# Nanobody edits against a Kryptobacter tengchongensis nickel transport protein

The starting design was a 122-residue nanobody that lay across the strands of a nickel transport protein from Kryptobacter tengchongensis, using all three CDR loops and part of its framework.

Target: MRVKFKKVLNQRLEIILFKNPFSLKIGDEVEAQVLFEGKPLVNKTVMLYSLVQGKVFEQDVKTDKNGVAKFKINNSGFHLIRLVHLRRCEKCSDADWESFWASFSFEIQQR

Starting binder: QVQLQESGGGLVQAGGSLRLSCAASGTDISDNFNGWYRQAPGKEREFVATIVFNDRTYYADSVKGRFTISRDNAKNTVYLQMNSLKPEDTAVYYCAVLVLRSTVFPGSYRYWGQGTQVTVSS

Structure prediction before any mutation:
Amino acid sequence: MRVKFKKVLNQRLEIILFKNPFSLKIGDEVEAQVLFEGKPLVNKTVMLYSLVQGKVFEQDVKTDKNGVAKFKINNSGFHLIRLVHLRRCEKCSDADWESFWASFSFEIQQR
Amino acid sequence: QVQLQESGGGLVQAGGSLRLSCAASGTDISDNFNGWYRQAPGKEREFVATIVFNDRTYYADSVKGRFTISRDNAKNTVYLQMNSLKPEDTAVYYCAVLVLRSTVFPGSYRYWGQGTQVTVSS
Repeated sequence: MRVKFKKVLNQRLEIILFKNPFSLKIGDEVEAQVLFEGKPLVNKTVMLYSLVQGKVFEQDVKTDKNGVAKFKINNSGFHLIRLVHLRRCEKCSDADWESFWASFSFEIQQR
Repeated sequence: QVQLQESGGGLVQAGGSLRLSCAASGTDISDNFNGWYRQAPGKEREFVATIVFNDRTYYADSVKGRFTISRDNAKNTVYLQMNSLKPEDTAVYYCAVLVLRSTVFPGSYRYWGQGTQVTVSS
């Protein structure tokens, strides 16, 4: 018997960048703070995906005590910071878990 | 189970147009990277186009300005509008979906359709 999940569509999970993404270049470090209902999510895995001509590259990092994940920018092109956060829902009639999804995308220009 | 079904291929004269469709099931395309690839006889499969989050699109140089990738999230379907077709566009076209890591998928996985033939005559 499979455990049932449902995706929560409200924006209760947030990704906040401390640096203007338009100023980022290859070699920079981007810092992303993750908040759930206004509070930092600590020790949570956050993913960076980058896409170059149909190929996808991944980095995983865990957030620190302030909910901050730090990623290296290794490629030009499309980048996506993403996580999924689960919460047990004992009161849901249609699922056992709620999933909260957040993403932040940006482009790194190749000069 | 992720399944992809391409349609819309066929024979077309140079300069003509075709629209390919890719109906997806077993995953929500709005949560994934969606793309088209092609393989001509005797050649390796090559990237054509991708559509990602916020409907941002990226194209191979050989098709820029002629091809447009799009999607209809309500129909869970990805499209490739191909205009100004050339004989060198002749290939089997494959829909691809990269399912990103989630609570159900512990790793990212790329799934492929069966392909649809596009033949462009001169």

Numbering is sequential along each chain, not by an antibody scheme. Binder Phe33 in CDR1 sat among target Tyr49, Val56, Phe78 and Leu80. CDR2 covered target Leu51, Phe78 and Glu107, CDR3 stretched from target Val56 to Leu86, and the framework met the target's loop at Gln53 and Gly54. All structures and binding outcomes here were computed, not measured. Each mutant was built on and compared with the best design so far, called the reference.

1. Ser108Phe replaced a CDR3 serine that hydrogen-bonded to target Glu58. Predicted affinity fell sharply. The mutant had no reliable pose, perhaps because a phenyl ring was too bulky for this polar site.

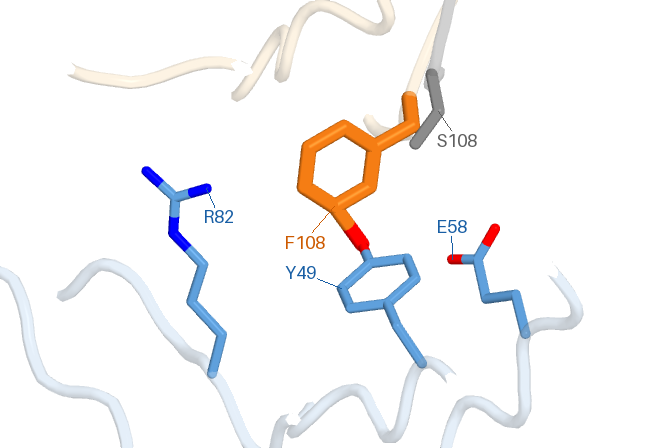
Ser108Phe, with the old side chain in gray, the new one in orange, and target Tyr49, Glu58 and Arg82 in blue. Here and below, any dashes link polar atoms that lie close in one sampled model; the description keeps to bonds found in a majority of the models.

2. Phe53Gln/Ser102Arg/Val104Glu changed a CDR2 ring lying on target Leu80 and Ser103, a CDR3 serine grazing target Arg82 and Val84, and a CDR3 valine with no lasting contact. The modelled interface improved, and this became the reference. Gln53 still touched target Leu80 and Arg102 lay against target Trp101, while binder Thr103 left target Leu86. Arginine pairs well with aromatic rings, although no edit was tested alone.

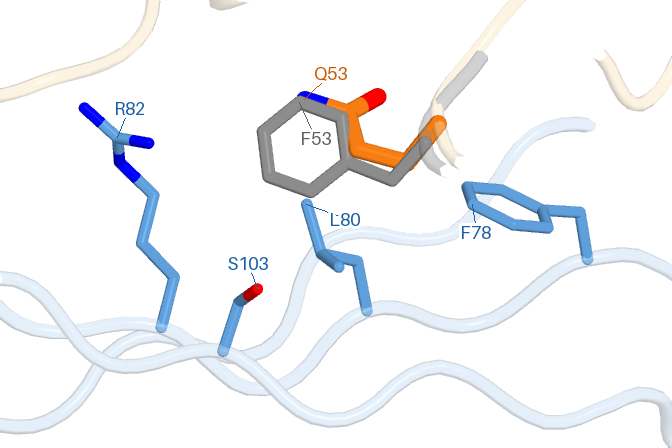
Phe53Gln with target Phe78, Leu80, Arg82 and Ser103.

3. Thr103Ile altered a CDR3 residue that now had no regular partner. Predicted affinity rose, and the edit was kept. Ile103 packed against target Val84 and Leu86, and binder Arg56 gained contact with target Phe78. A larger, fully nonpolar side chain probably suited the two aliphatic neighbours better.

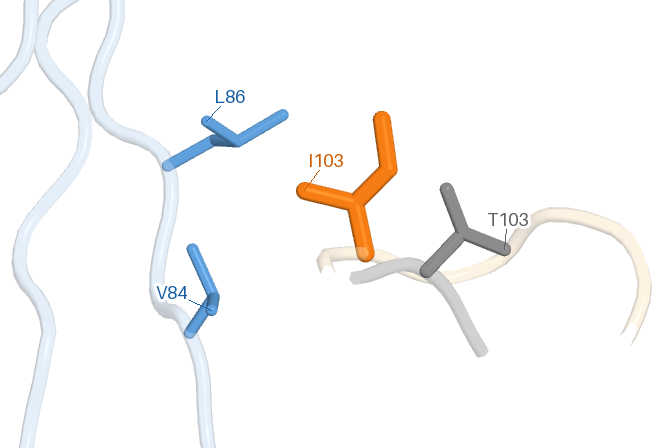
Thr103Ile with target Val84 and Leu86.

4. In Gln53Met/Arg101Pro/Ser108Gly, the glutamine had touched target Leu80 and the serine had hydrogen-bonded to target Tyr49 and Glu58. CDR3 Arg101 had engaged the target through packing with Met47, backbone hydrogen bonds to Tyr49 and Arg82, and a salt bridge to Asp60. The modelled interface deteriorated badly. Met53 stayed on target Leu80 and Pro101 met target Met47 and Tyr49, but the polar bonds of both CDR3 positions vanished. Their combined loss may have been the cost.

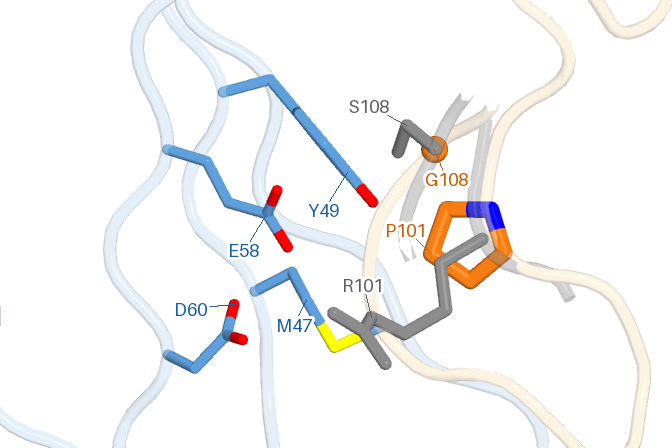
Arg101Pro/Ser108Gly with target Met47, Tyr49, Glu58 and Asp60.

5. Phe33Asp removed the CDR1 ring nestled among target Tyr49, Val56, Phe78 and Leu80. It was expected to hurt greatly. No dependable pose emerged, probably because a short, charged side chain was ill suited to that hydrophobic patch.

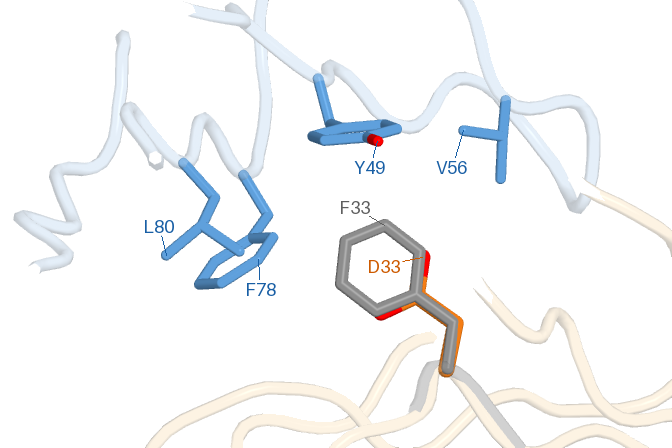
Phe33Asp laid onto the reference's pose, with target Tyr49, Val56, Phe78 and Leu80.

6. Asn54Gly/Arg101Pro/Gly107Arg replaced a CDR2 asparagine hydrogen-bonded to target Ser105, the arginine described in mutant 4, and a CDR3 glycine without a partner. Predicted affinity hardly moved, and the reference stood. Gly54 and Arg107 made no lasting contact, Pro101 kept the backbone bond to target Arg82, and binder Glu104 gained a salt bridge to target Lys44. Gains and losses may have cancelled.

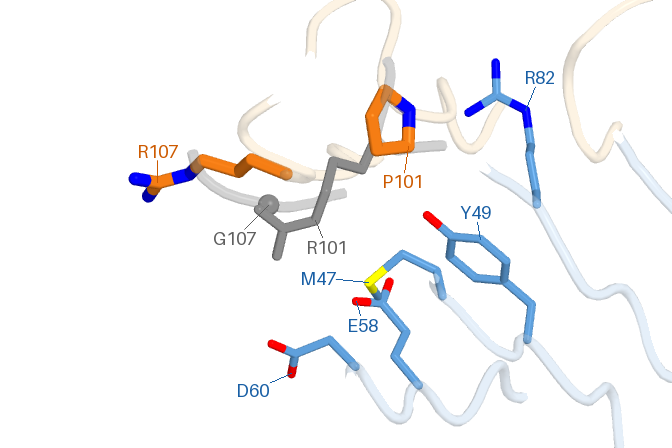
Arg101Pro/Gly107Arg with target Met47, Tyr49, Glu58, Asp60 and Arg82.

7. Arg110Trp changed a CDR3 residue that only brushed target Gly54 and Val56. The edit was expected to help and was carried forward. Trp110 rested on target Val56, where a broad ring likely covered nonpolar surface better than a flexible, charged chain.

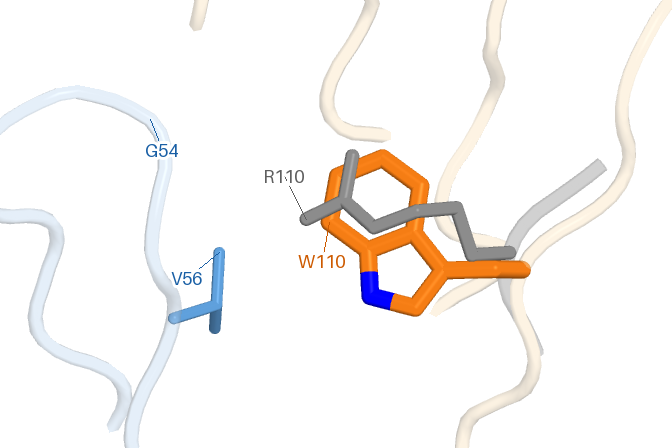
Arg110Trp with target Gly54 and Val56.

8. Leu100Tyr enlarged a CDR3 residue lying against target Tyr49 and Arg82. Predicted affinity fell steeply. Tyr100 kept both partners and reached target Leu80, but binder Phe33 lost that same leucine, and binder Tyr58 no longer packed against target Glu107. The ring may have crowded its neighbours out of place.

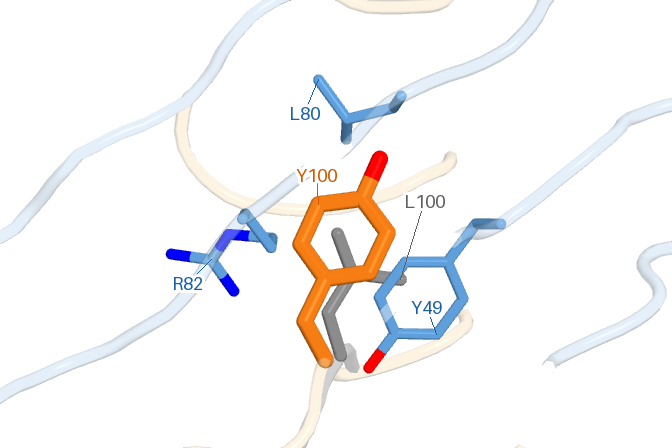
Leu100Tyr with target Tyr49, Leu80 and Arg82.

9. Phe33Ile/Tyr58Thr/Arg102Lys changed the ring in the hydrophobic patch, a CDR2 tyrosine on target Leu51, Phe78 and Glu107, and the arginine on target Trp101, near the like charge of target Arg82. The modelled interface deteriorated severely. The binder could not be placed with confidence. Losing two well-packed rings was a plausible cause, though the edits were not separated.

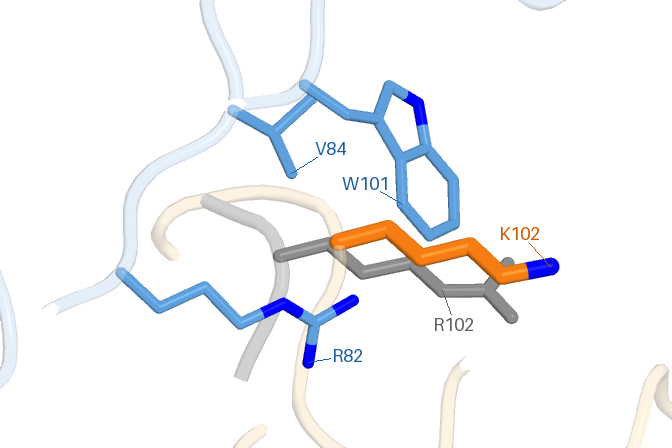
Arg102Lys with target Arg82, Val84 and Trp101.

10. Leu98Phe/Arg101Pro replaced a CDR3 leucine on target Val56 and the arginine that now formed salt bridges with target Glu58 and Asp60. Predicted affinity rose, giving a new reference. Phe98 spanned target Tyr49 and Val56, while Pro101 touched target Val84 and kept the backbone bond to target Arg82. Binder Arg102 added a backbone bond to target Ser99. Wider packing and a stiffer loop may together have outweighed the lost salt bridges.

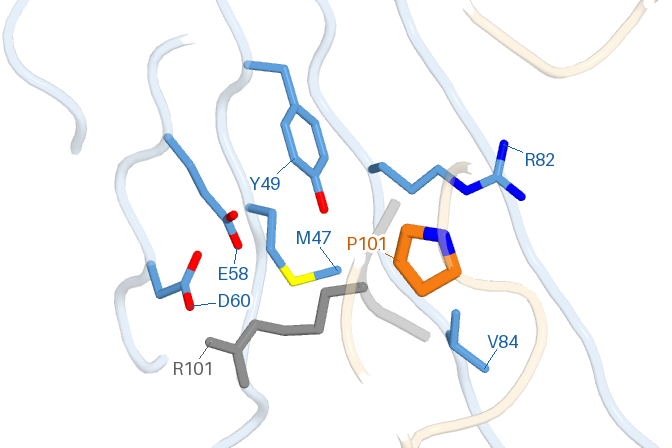
Arg101Pro with target Met47, Tyr49, Glu58, Asp60, Arg82 and Val84.

11. Asn54Gly/Phe105Ser/Tyr109Arg altered an asparagine that now only skimmed target Ser105 and two CDR3 rings with no stable contact. The modelled interface was about as good as before, and the edits were dropped. None of the new residues engaged the target, and losses elsewhere, including packing on target Leu80, apparently mattered little.

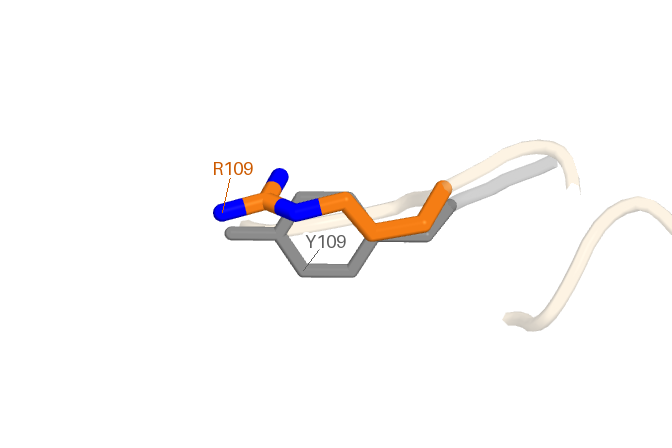
Tyr109Arg, with no target residue near enough to draw.

12. Phe98Met/Ile103Lys exchanged the ring on target Tyr49 and Val56 and an isoleucine then in light contact with target Val84 and Ser99. The pair was expected to hurt. Met98 kept the same partners, and Lys103 only grazed the target. A flexible chain may have packed less well than the ring, or the charge may have been unwelcome beside target Val84 and Leu86.

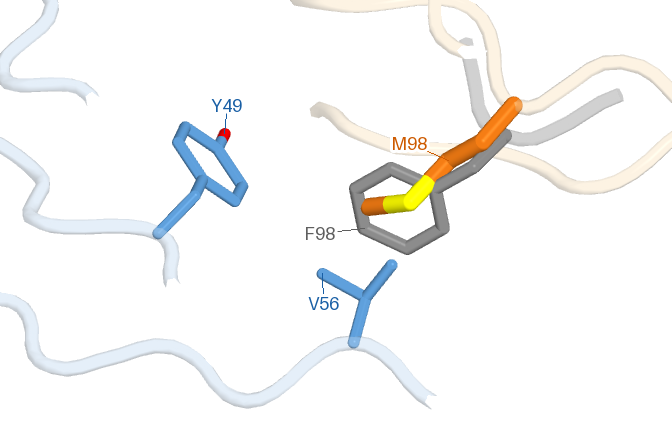
Phe98Met with target Tyr49 and Val56.

13. Phe33Trp/Gln53Val/Pro101Ile changed the ring in the hydrophobic patch, the glutamine on target Phe78 and Leu80, and the proline bonded to target Arg82. Predicted affinity fell a long way. Trp33 additionally reached target Ser50 and Leu51, and Val53 kept only target Leu80. Ile101 lost the backbone bond, and binder Arg102 left target Ser99 and Trp101, suggesting that CDR3 had been unseated.

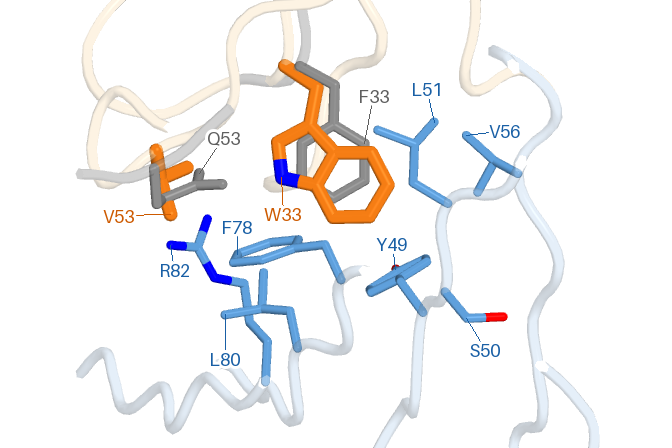
Phe33Trp/Gln53Val with target Tyr49, Ser50, Leu51, Val56, Phe78, Leu80 and Arg82.

14. Phe105Ser alone removed a CDR3 ring that had no persistent partner. Predicted affinity was essentially unchanged, and the reference was retained. The serine found no partner either, so the position probably lay outside the interface.

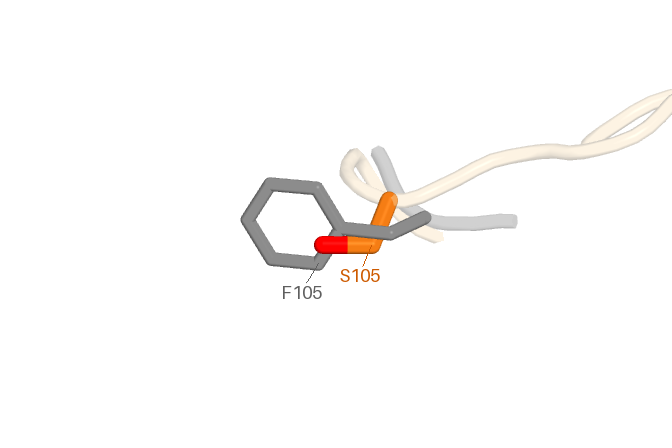
Phe105Ser, with no target residue close enough to show.

15. Asp31Val/Phe33Tyr/Arg102Tyr replaced a CDR1 aspartate paired with target Arg82, the ring in the hydrophobic patch, and the arginine at target Ser99 and Trp101. The combination was expected to hurt substantially. No convincing pose formed, leaving no contacts to explain it. A lost salt bridge or a buried hydroxyl could have contributed.

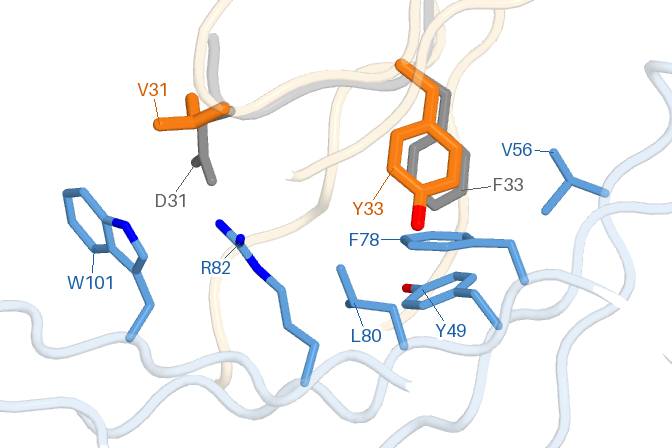
Asp31Val/Phe33Tyr laid onto the reference's pose, with target Tyr49, Val56, Phe78, Leu80, Arg82 and Trp101.

16. Val52Leu/Leu100Asp/Ser108Trp changed a CDR2 valine on target Phe78, the leucine on target Tyr49, Leu80 and Arg82, and the serine hydrogen-bonded to target Tyr49. The modelled interface deteriorated drastically. The pose was uncertain, as in mutant 1. Bulk at binder position 108 was again a suspect, along with charge in place of a packed leucine.

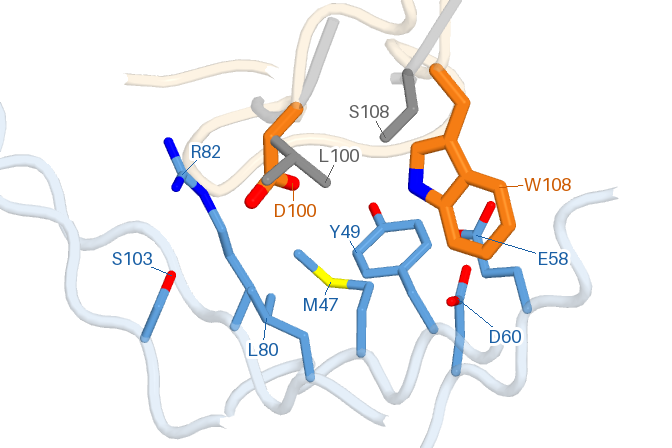
Leu100Asp/Ser108Trp laid onto the reference's pose, with target Met47, Tyr49, Glu58, Asp60, Leu80, Arg82 and Ser103.

17. Ile29Val/Pro106Glu/Tyr109Arg altered one CDR1 and two CDR3 residues, none in regular contact with the target. Predicted affinity rose, and the mutant became the reference. The new residues made no lasting contact either, so the gain had no direct explanation. The loops may have shifted, since binder Asp31 moved from target Arg82 to target Lys7 and Trp101, and binder Arg102 reached target Phe5.

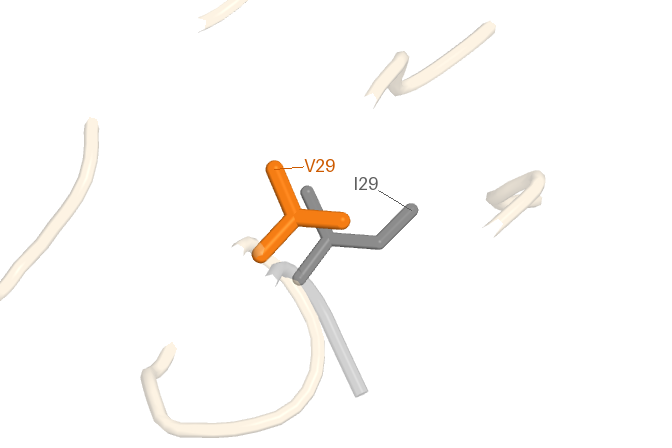
Ile29Val, with no target residue near enough to draw.

18. Val52Ile/Tyr58Trp/Phe98Lys replaced the valine on target Phe78, the tyrosine hydrogen-bonded to target Glu107, and the ring on target Tyr49, Val56 and Glu58. Predicted affinity fell heavily. Ile52 kept its partner, but Trp58 lost target Glu107, Lys98 held only target Val56, and binder Phe33 slipped off target Phe78. Both the missing hydrogen bond and the thinner packing may have counted.

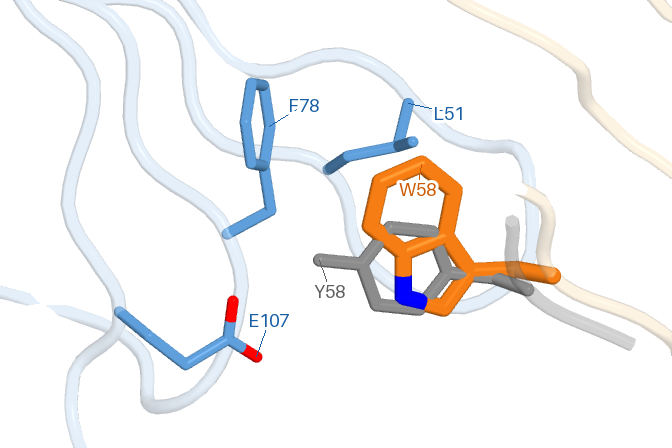
Tyr58Trp with target Leu51, Phe78 and Glu107.

The best design overall was mutant 17, with a predicted affinity far above the start and a confidently modelled interface. It carried Ile29Val/Phe53Gln/Leu98Phe/Arg101Pro/Ser102Arg/Thr103Ile/Val104Glu/Pro106Glu/Tyr109Arg/Arg110Trp.

Final binder: QVQLQESGGGLVQAGGSLRLSCAASGTDVSDNFNGWYRQAPGKEREFVATIVQNDRTYYADSVKGRFTISRDNAKNTVYLQMNSLKPEDTAVYYCAVFVLPRIEFEGSRWYWGQGTQVTVSS

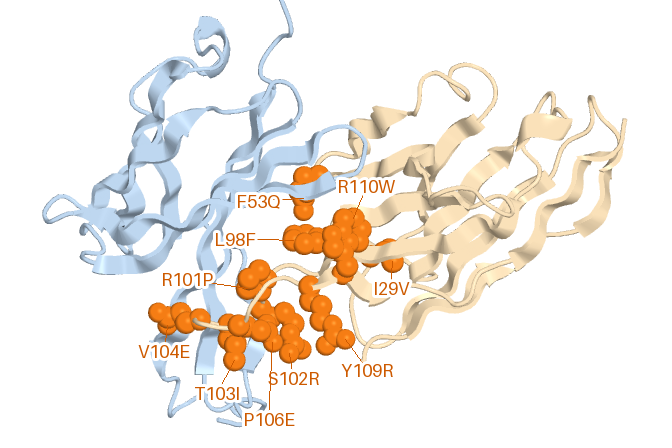
The final complex, with the target pale blue, the binder pale orange, and side chains that differ from the start as orange spheres.

For this target, the predictions favored closely fitted nonpolar cover over its Tyr49, Val56, Phe78 and Leu80, supplied by binder Phe33, Phe98, Leu100 and Trp110. Beside these, they favored binder Tyr58 bonded to target Glu107 and a small polar residue, serine, at binder position 108. Further along CDR3, the preferred designs had a backbone bond from position 101 to target Arg82, arginine at 102 against target Trp101, and isoleucine at 103 near target Leu86. Binder positions 54 and 105 appeared tolerant.

The clearest things to avoid in the binder were aspartate at 33, tyrosine at 100 and a large ring at 108. Every mutant that replaced Phe33 fared far worse, and those with a charge at 98, 100 or 103 also lost ground, although most of that evidence came from combined edits.